An antibody Fv against an antibiotic biosynthesis monooxygenase family protein

The binder covered a largely helical surface, rich in charged and polar side chains, together with a neighbouring strand. This surface belonged to an antibiotic biosynthesis monooxygenase family protein from an unclassified Solwaraspora. All structures and binding outcomes here were predicted by computation, and none came from an experiment.

Target sequence: MAAPQTARAPEAPEASQTDQWPESATAYRVLLRMQVKAGQDDQFVRAWCSGAATIAAEAAQLGQSLSRSDTEPGVYYIVSDWTDEASFRDYEQSDRHQEHRARLHPYRESGSMSTMTVVAVRPADAAGPRAGDGAGPPAADGADR

Starting Fv: VH: QVQLQQSGADLVRPGASVKLSCTASGFTFTEHLMHWVKQRPEQGLEWIGRIKPKNGETKYAPKFQDKATLTADTSSNTAYLQLSSLTSEDTAVYYCGRGVSIASWGQGTTLTVSS VL: DIVMTQSQKLMSTSVGDRVSITCKASQIVDDDVAWYQQKPGQSPKPLIYLASTRQTGVPDRFTGSGSGTDFTLTINNVQSDDLADYFCLQYYDEPLTFGAGTKLELK

Co-folded model of the target and the binder:
């Protein structure tokens, strides 16, 4: 009556995939959500950019970005990646971090933090899949883009 | 792991001076603020001041400006609180703390000023 | 000086309850608020900073909320081990200032 299940088991190679990446798949990720004061967006972005170079010089810092929310007026997200939680917590309590926060204070109303561990990474293949320059050797044919 | 080890309890006479110590480990001592906090049962927690160990820069609460002197020795990773001209009002537990949000605390030092 | 006011000096509760401890700043302090637990004879134990971020190792039944001037520490499913004094701190501006504390005890 019931057919033997041959369901395509979800690929569980995630663990083996993390072993294949050139960088450690484990990074400590910090997500900051910041509500910016009405009319202060440009000032906030400039202040963040002006301080970001100092943060980028931290040996344990793996990268960061500032994004504007498309759905929440005045909200910005900062994602920053660290080699480990201890290194982030050391920076978090340092004078350099306080100075960066003080630079942002005039332009923001509030902030909150979420933290997480990156458990798998899949870098994009060769120079980005939407370059359109042969990205679809087999499908390049039908779809023009 | 962060640890702040404070000097032991002290019993002193009015008019004397005392120097309390706080030895730090588990973090880069020169890169973090070191705070001192006073606690009395009826008065709660009072911030005394802080020091930047890297350059010795201090800030004091106005109440403690003429009572307390903060110093730090980066070769021994030790912060110090000196209290002068002791009175019974100085009888309290004194804590050291680390970081912007005071994220780590020492075990406290009980100071008793008694004739 | 920024005054941090905890309007409840004493709160009585039962194991399993949800309690909320409030702290109000005399001026805007953004999210630069920390919460501490203190038991007799012990140093303050950090619970929350940045108004809502838990310190490492703090159970998730402790939550912080608020921004600006009004802050709340909420303890869900109160345990007997949670009976203590609770203090808020603002670290937005120097001098740093603490609330007077809220004692949580059993009914």
């Amino acid at each position: 009556m019931a057919a033997p299940q041959t369901a395509r088991a979800p690929e569980a190679p995630e663990a083996s995939q993390t072993d294949q990446w050139p960088e450690s798949a484990t990074a400590y990720r910090v997500l900051l959500r910041m509500q910016v004061k009405a009319g202060q967006d440009d000032q906030f972005v400039r202040a963040w950019c002006s301080g970001a170079a100092t943060i980028a010089a931290e040996a344990a810092q793996l990268g960061q970005s500032l994004s504007r929310s498309d759905t929440e007026p005045g909200v910005y997200y900062i994602v920053s990646d660290w080699t480990d939680e201890a290194s982030f917590r050391d920076y978090e309590q340092s004078d350099r971090h306080q100075e960066h926060r003080a630079r942002l204070h005039p332009y923001r109303e509030s902030g909150s933090m979420s933290t997480m561990t990156v458990v798998a990474v899949r870098p994009a293949d060769a120079a980005g899949p939407r370059a359109g320059d042969g990205a679809g050797p087999p499908a390049a044919d039908g779809a023009d883009r | 792991q962060v640890q702040l080890q404070q000097s032991g309890a002290d019993l002193v006479r009015p008019g004397a001076s005392v120097k309390l110590s706080c030895t730090a480990s588990g973090f880069t001592f020169t890169e973090h603020l070191m705070h001192w906090v006073k606690q009395r049962p009826e008065q709660g927690l009072e911030w005394i001041g802080r020091i930047k160990p890297k350059n010795g820069e201090t800030k004091y609460a106005p109440k403690f400006q003429d009572k307390a002197t903060l110093t730090a020795d980066t070769s021994s990773n030790t912060a110090y609180l000196q209290l002068s001209s002791l009175t019974s009002e100085d009888t309290a537990v004194y804590y050291c703390g680390r970081g912007v949000s005071i994220a780590s605390w020492g075990q406290g030092t009980t100071l008793t000023v008694s004739s | 000086d920024i005054v941090m006011t905890q309007s409840q000096k004493l709160m009585s509760t039962s194991v399993g309850d949800r309690v909320s401890i409030t702290c109000k700043a005399s001026q805007i302090v953004d999210d630069d608020v920390a919460w501490y637990q203190q038991k007799p004879g012990q140093s303050p134990k950090p619970l929350i900073y940045l108004a809502s971020t838990r310190q490492t190792g703090v159970p998730d039944r402790f939550t912080g909320s608020g921004s600006g001037t009004d802050f709340t520490l909420t303890i869900n499913n109160v345990q007997s081990d949670d009976l203590a004094d609770y203090f808020c701190l603002q670290y937005y501006d120097e001098p740093l200032t603490f609330g007077a504390g809220t004692k949580l005890e059993l009914k």

Numbering is sequential along each chain. Binder residues are marked heavy or light, and all others belong to the target. At the start, heavy His32 and CDR-H3 gathered around Gln93, while heavy Glu31 met Asp95 and Arg96. Light Tyr49 hydrogen-bonded to Arg89 and Glu92, light Asp31 and light Asp32 paired with Arg108 and Arg101 respectively, and light Tyr92 lay against His105. Each trial was made on and compared with the reference, meaning the best design up to that point.

1. Model output for light D31N/Y92D: essentially unaltered binding to the target. In CDR-L1, light Asn31 kept the hydrogen bond to the Gly111 backbone but, being neutral, lost the salt bridge to Arg108. In CDR-L3, light Asp92 stayed against His105, as the tyrosine had, and added a hydrogen bond to it. Loss and gain may have cancelled, and the starting design remained the reference.

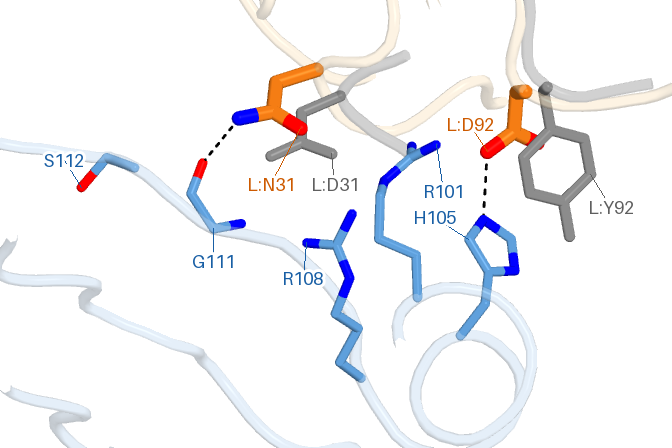
Light D31N/Y92D near Arg101, His105, Arg108 and Gly111, with old side chains in gray, new ones in orange and target residues in blue. Throughout, dashed lines are the polar contacts of just the one model drawn; some don't hold up in repeat predictions, and the text doesn't count them.

2. On the matter of heavy R98K with light D30E, predicted binding was about the same. Heavy position 98, in CDR-H3, exchanged contact with Gln93 for a salt bridge to Asp90. Light Glu30 formed a salt bridge to Arg108, which the shorter aspartate had only grazed. The new charge pairs brought no net benefit, and neither replacement was kept.

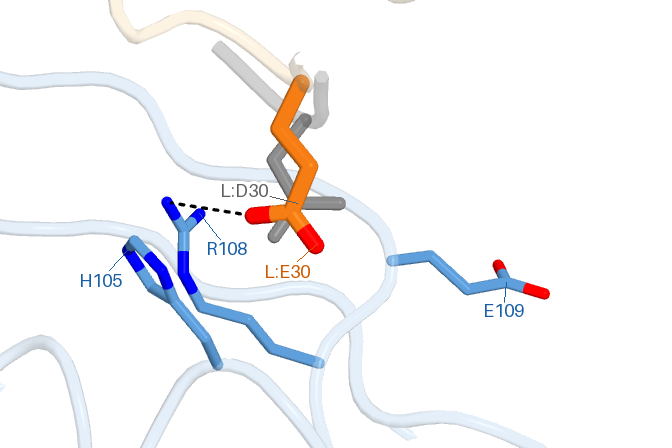
Light D30E with target His105, Arg108 and Glu109.

3. Following light D32F/D93A, the binder was predicted to bind more weakly. Light Asp32 had formed a salt bridge with Arg101, whereas light Asp93 had made no consistent contact. The variant could not be placed reliably on the target. Removing the acid facing Arg101 was a plausible cause, though it was not tested alone, and the reference stood.

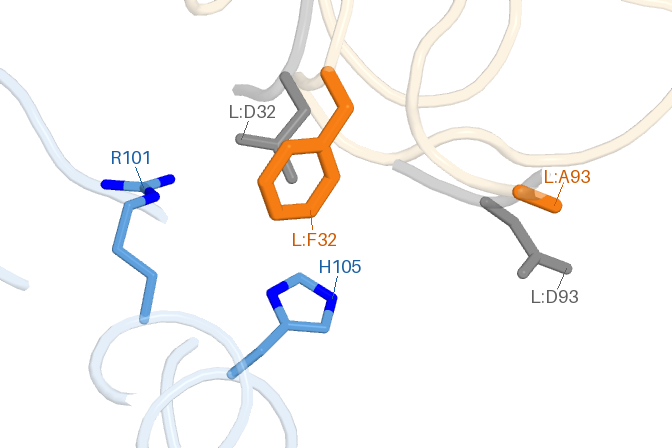
Light D32F/D93A with target Arg101 and His105.

4. Model output for light D31E/L50Y: improved binding to the target. Light Glu31 preserved the Arg108 salt bridge and the Gly111 backbone hydrogen bond, and its longer side chain also reached Ser110. In CDR-L2, light Tyr50 settled against Ser112 and Met113, where leucine had made only marginal contact, and light Thr53 also met Met113. Fuller coverage of the strand may have helped. Both replacements entered the reference.

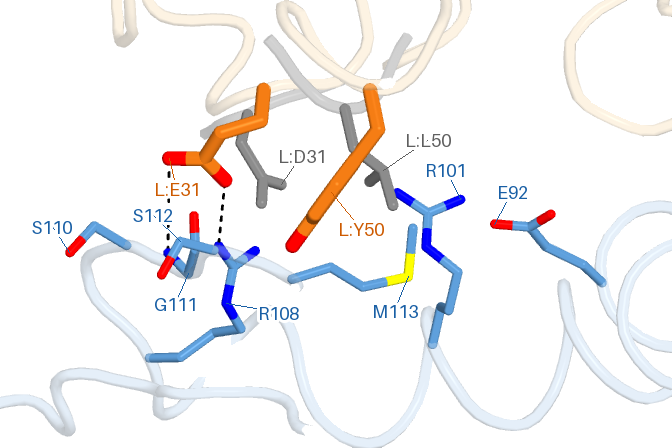
Light D31E/L50Y with target Arg108, Ser110, Gly111, Ser112 and Met113.

5. With heavy S101K, predicted binding suffered greatly. Heavy Ser101, in CDR-H3, had hydrogen-bonded to Gln93 through both its backbone and its hydroxyl. The lysine variant yielded no dependable bound structure. A long, charged side chain probably could not fit where the small hydroxyl had met Gln93. Serine was retained.

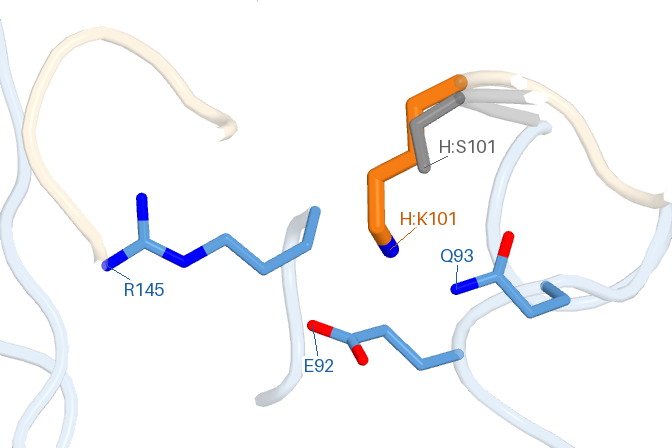
Heavy S101K with target Glu92, Gln93 and Arg145.

6. Following heavy E31K, the binder was predicted to bind more strongly. This CDR-H1 position kept its main-chain hydrogen bond with Asp95 but gave up a salt bridge to Arg96. Across the interface, light Tyr49 gained contact with Arg89 and Met113, and the backbone of light Arg54 bonded to Arg89. The local contacts did not explain the gain, although a small resettling of the Fv may have contributed. Heavy Lys31 was carried forward.

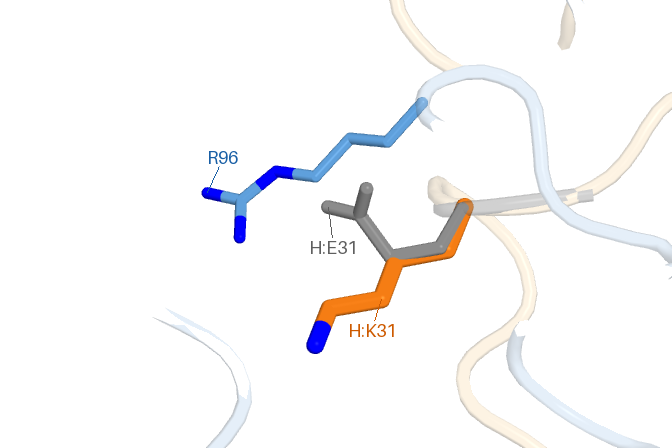
Heavy E31K with target Arg96.

7. Model output for heavy G99L/V100I with light Y49F: severely impaired binding. Heavy Val100 had held Gln93 through backbone hydrogen bonds and rested against Gln93 and Gln98. Isoleucine only skimmed them, and heavy Leu99 found no lasting partner. Light Phe49, lacking the hydroxyl, lost the hydrogen bonds to Arg89 and Glu92. The Fv shifted and heavy Ser101 released Gln93, possibly because added bulk crowded CDR-H3. The set was dropped.

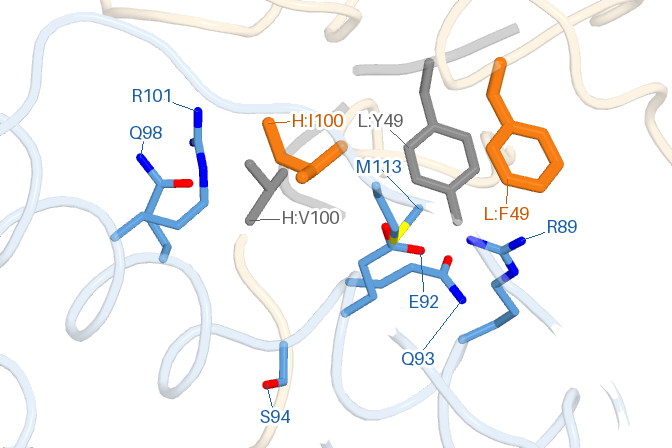
Heavy V100I and light Y49F with target Arg89, Glu92, Gln93 and Gln98.

8. On the matter of heavy S101G with light T53V/Y91W, computed binding suffered badly. Heavy Gly101 lost the serine's bonds to Gln93, and a neighbouring main-chain bond from heavy Val100 went too. Light Val53 touched Met113 as threonine had, and light Trp91 stayed peripheral like the tyrosine before it. Together with trial 5, this pointed to the missing serine as the likeliest cause. The reference was unchanged.

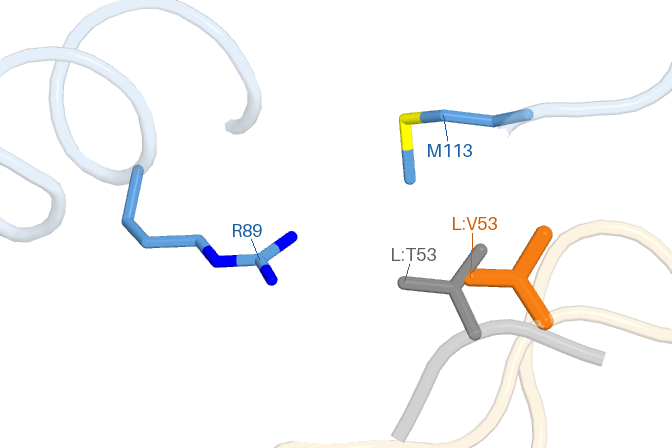
Light T53V with target Arg89 and Met113.

9. Following heavy H32S/V100A, modelled binding was far weaker. Heavy His32 had hydrogen-bonded to Asp90 and lain against Gln93 and Ser94, none of which serine reached. Heavy Ala100 kept the backbone bonds to Gln93 but lost the valine's packing against Gln93 and Gln98. Both smaller side chains left Gln93 less enclosed, suggesting that backbone bonds alone were insufficient. Neither was kept.

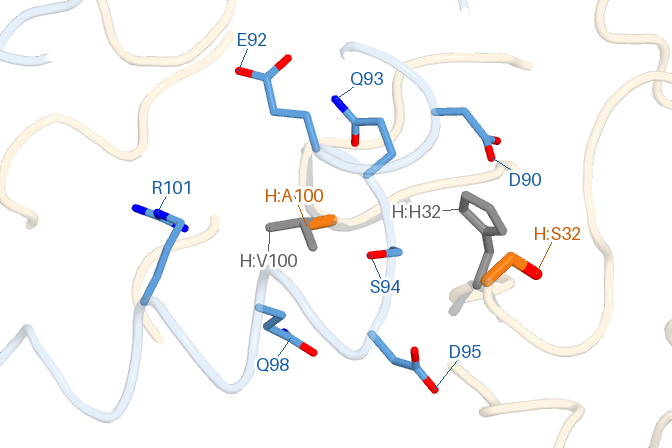
Heavy H32S/V100A with target Asp90, Gln93, Ser94 and Gln98.

10. Model output for light Y49K/Y50W/Y92R: impaired binding to the target. Light Lys49, a framework residue, formed a salt bridge with Glu92 but brought positive charge close to Arg89, formerly a hydrogen-bond partner. Light Trp50 engaged Glu92, His97 and Arg101 in place of the stretch from Gly111 to Met113, while light Arg92 remained against His105. Repulsion and reduced strand coverage may have outweighed the gains, and the reference stood.

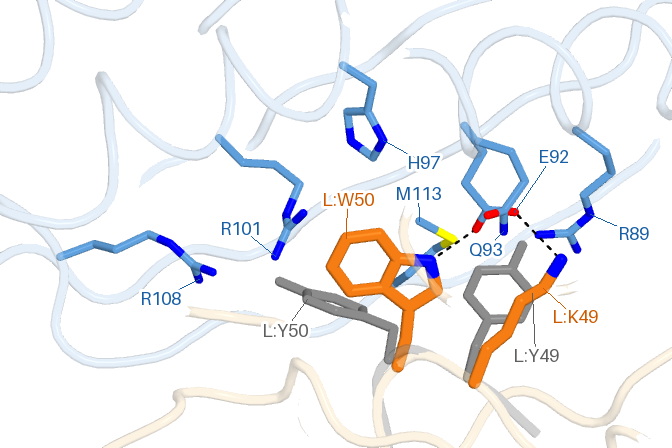
Light Y49K/Y50W with target Arg89, Glu92, His97, Arg101 and Met113.

11. With heavy K54R and light D32E/Y50A, predicted binding improved. In CDR-H2, where lysine had made no stable contact, heavy Arg54 formed salt bridges to Asp95 and Glu99, despite lying near Arg96. Light Glu32 kept the Arg101 salt bridge and added packing, while light Ala50 gave up the tyrosine's strand contacts. The Fv shifted, bringing heavy Leu33 to Gln98 and heavy Lys52 to Gln98 and Glu99, and parting light Glu31 from Arg108. A broader hold on the helix apparently outweighed the losses. All three replacements entered the reference.

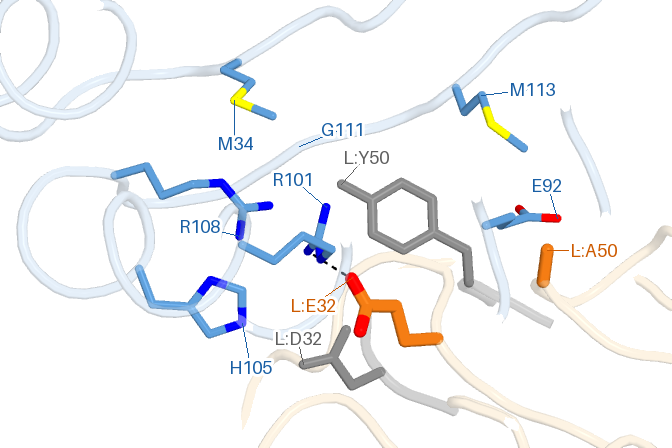
Light D32E/Y50A with target Arg101, His105, Gly111 and Met113.

12. Following heavy K31S/V100G with light E31D, the binder was expected to bind much more weakly. Heavy Ser31 and heavy Gly100 preserved their backbone bonds, but the first lost a salt bridge that lysine had by then formed with Glu58, and the second lost packing against Gln93 and Gln98. The shorter light Asp31 drew back from Ser112 and Met113. The loss of valine echoed trial 9, although any of the three could have contributed. None was retained.

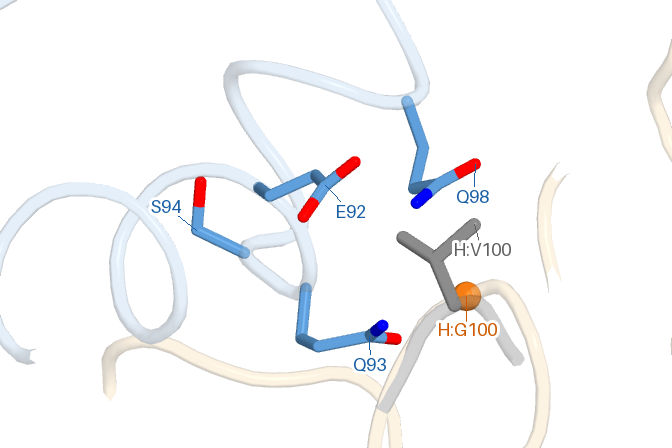
Heavy V100G with target Glu92, Gln93, Ser94 and Gln98.

13. Model output for light D30G/Y49W: little change in binding. Light Gly30 surrendered the aspartate's Arg108 salt bridge and Gly111 hydrogen bond, but light Glu31 took over Arg108. Light Trp49 lay against Arg89 and Glu92 and hydrogen-bonded to the latter, where tyrosine had bonded to the former. These exchanges seemed to balance, and the reference stayed as it was.

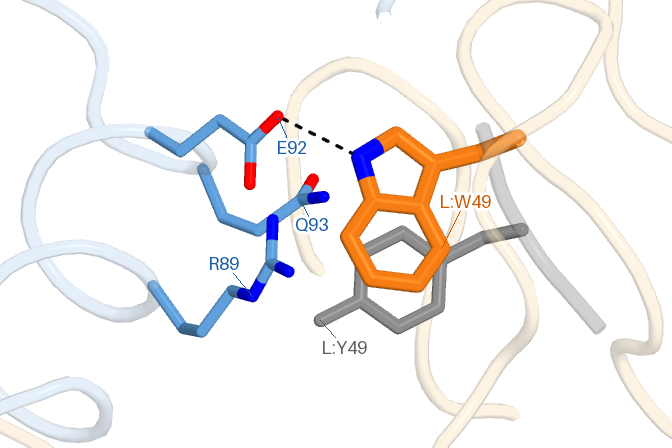
Light Y49W with target Arg89, Glu92 and Gln93.

14. On the matter of light Y92D/D93N, modelled binding was largely unaffected. Light Asp92 maintained contact with His105 and added a backbone bond to Arg101 and a salt bridge to Arg108. Light Glu32, however, lost its salt bridge to Arg101, perhaps offsetting those gains. Light position 93 remained at the fringe of His105. The pair was not carried forward.

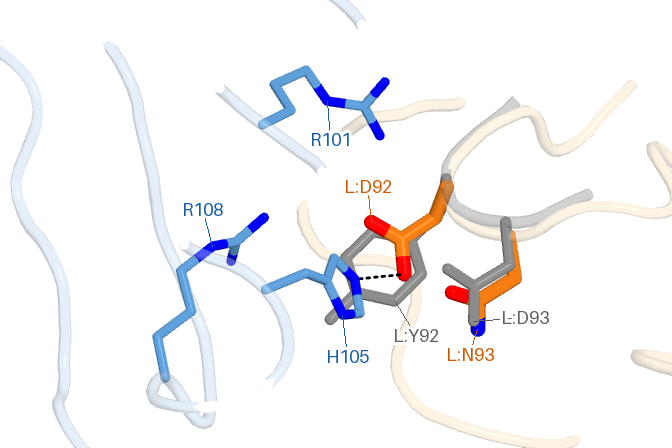
Light Y92D/D93N with target Arg101, His105 and Arg108.

15. Following heavy I102Q with light Y92G, predicted binding was far weaker. Heavy Gln102 bonded to Glu92 and pressed against Gln93, which isoleucine had scarcely reached. Light Gly92 lost both the packing and the backbone bond to His105, and CDR-L1 loosened from Gly111 and Ser112. Uncovering His105 was a plausible cause, though the isoleucine may also have supported the shape of CDR-H3. Both replacements were dropped.

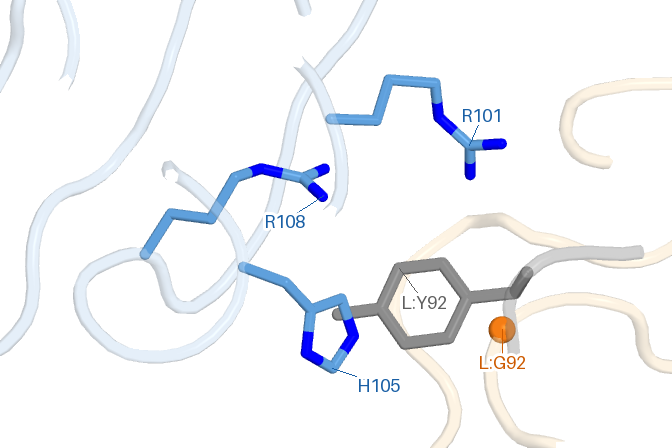
Light Y92G with target Arg101, His105 and Arg108.

16. Model output for heavy R54Q with light I28L: impaired binding to the target. Neutral heavy Gln54 lost the salt bridges to Asp95 and Glu99, and nearby heavy Lys52 lost its hydrogen bond to Gln98. Light Leu28 gave up only a faint contact with Glu109. The arginine's reach to the acidic patch therefore seemed the greater loss, and the reference stood.

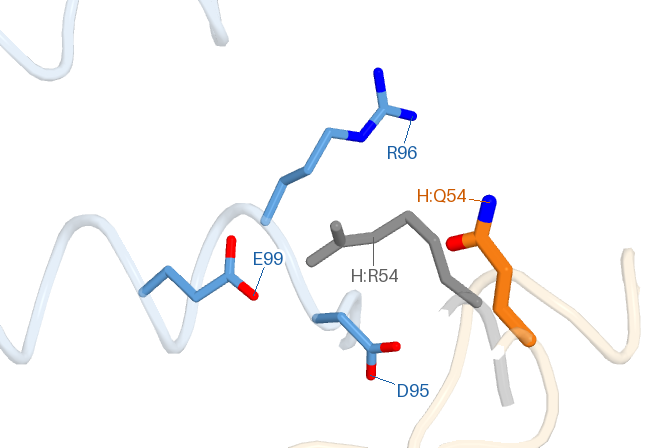
Heavy R54Q with target Asp95, Arg96 and Glu99.

17. With light D30A/T53V, computed binding improved. Light Val53 made nonpolar contact with Met113, whereas threonine in the reference had only brushed Arg89. Light Ala30 relinquished the bonds to Arg108 and Gly111, while light Glu31 took up Arg108 and light Ile28 met Glu109. A similar CDR-L1 rearrangement had brought no gain in trial 13, which hinted at a role for the valine without isolating it. Both replacements were kept.

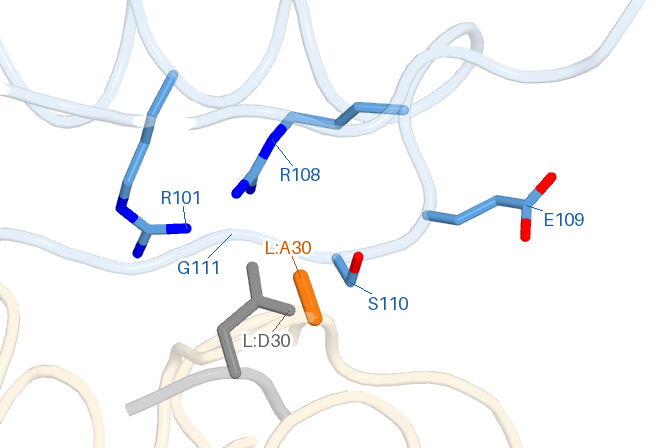
Light D30A with target Arg108, Glu109, Ser110 and Gly111.

The best design was that of trial 17, which differed from the start by heavy E31K/K54R and light D30A/D31E/D32E/L50A/T53V. It was predicted to bind far better than the starting Fv, and its interface was modelled with confidence.

Final Fv: VH: QVQLQQSGADLVRPGASVKLSCTASGFTFTKHLMHWVKQRPEQGLEWIGRIKPRNGETKYAPKFQDKATLTADTSSNTAYLQLSSLTSEDTAVYYCGRGVSIASWGQGTTLTVSS VL: DIVMTQSQKLMSTSVGDRVSITCKASQIVAEEVAWYQQKPGQSPKPLIYAASVRQTGVPDRFTGSGSGTDFTLTINNVQSDDLADYFCLQYYDEPLTFGAGTKLELK

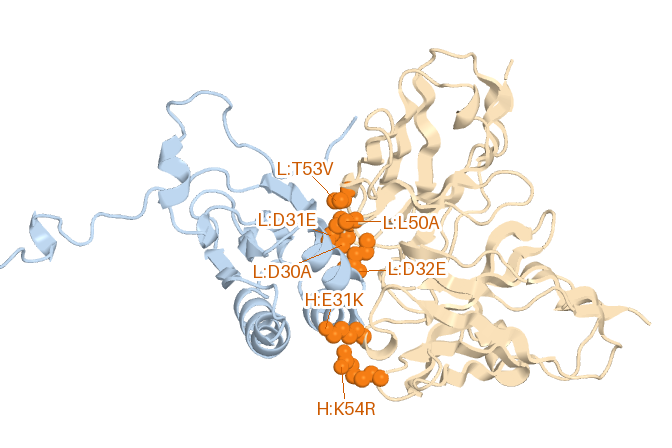
The whole final complex, with the target in pale blue, the binder in pale orange and side chains that differ from the start as orange spheres.

Above all, the predictions favored a close fit around Gln93: a small hydroxyl at heavy Ser101, a compact branched side chain at heavy Val100, and a ring able to bond to Asp90 at heavy His32. Every trial that altered one of these fared far worse, though only heavy position 101 was tested alone. Near Asp95 and Glu99 they favored positive side chains, with heavy Lys52 and heavy Arg54 supplying salt bridges. Lysine also outperformed glutamate at heavy position 31, despite the nearby Arg96.

On the light chain, the favored combinations placed glutamates at positions 31 and 32 toward Arg108 and Arg101, and light Val53 against Met113. Light position 49 suited an aromatic hydrogen-bond donor near Arg89 and Glu92, and light position 92 accepted tyrosine or aspartate against His105. Light positions 30 and 50 could be as small as alanine.

The predictions argued against enlarging or trimming the CDR-H3 residues around Gln93. On the less direct evidence of combined replacements, they also disfavored neutralizing light position 32 or heavy position 54, placing lysine beside Arg89, and leaving His105 uncovered. Added salt bridges alone were a poor guide to predicted binding, and every improvement preserved the hold of heavy Val100 and heavy Ser101 on Gln93.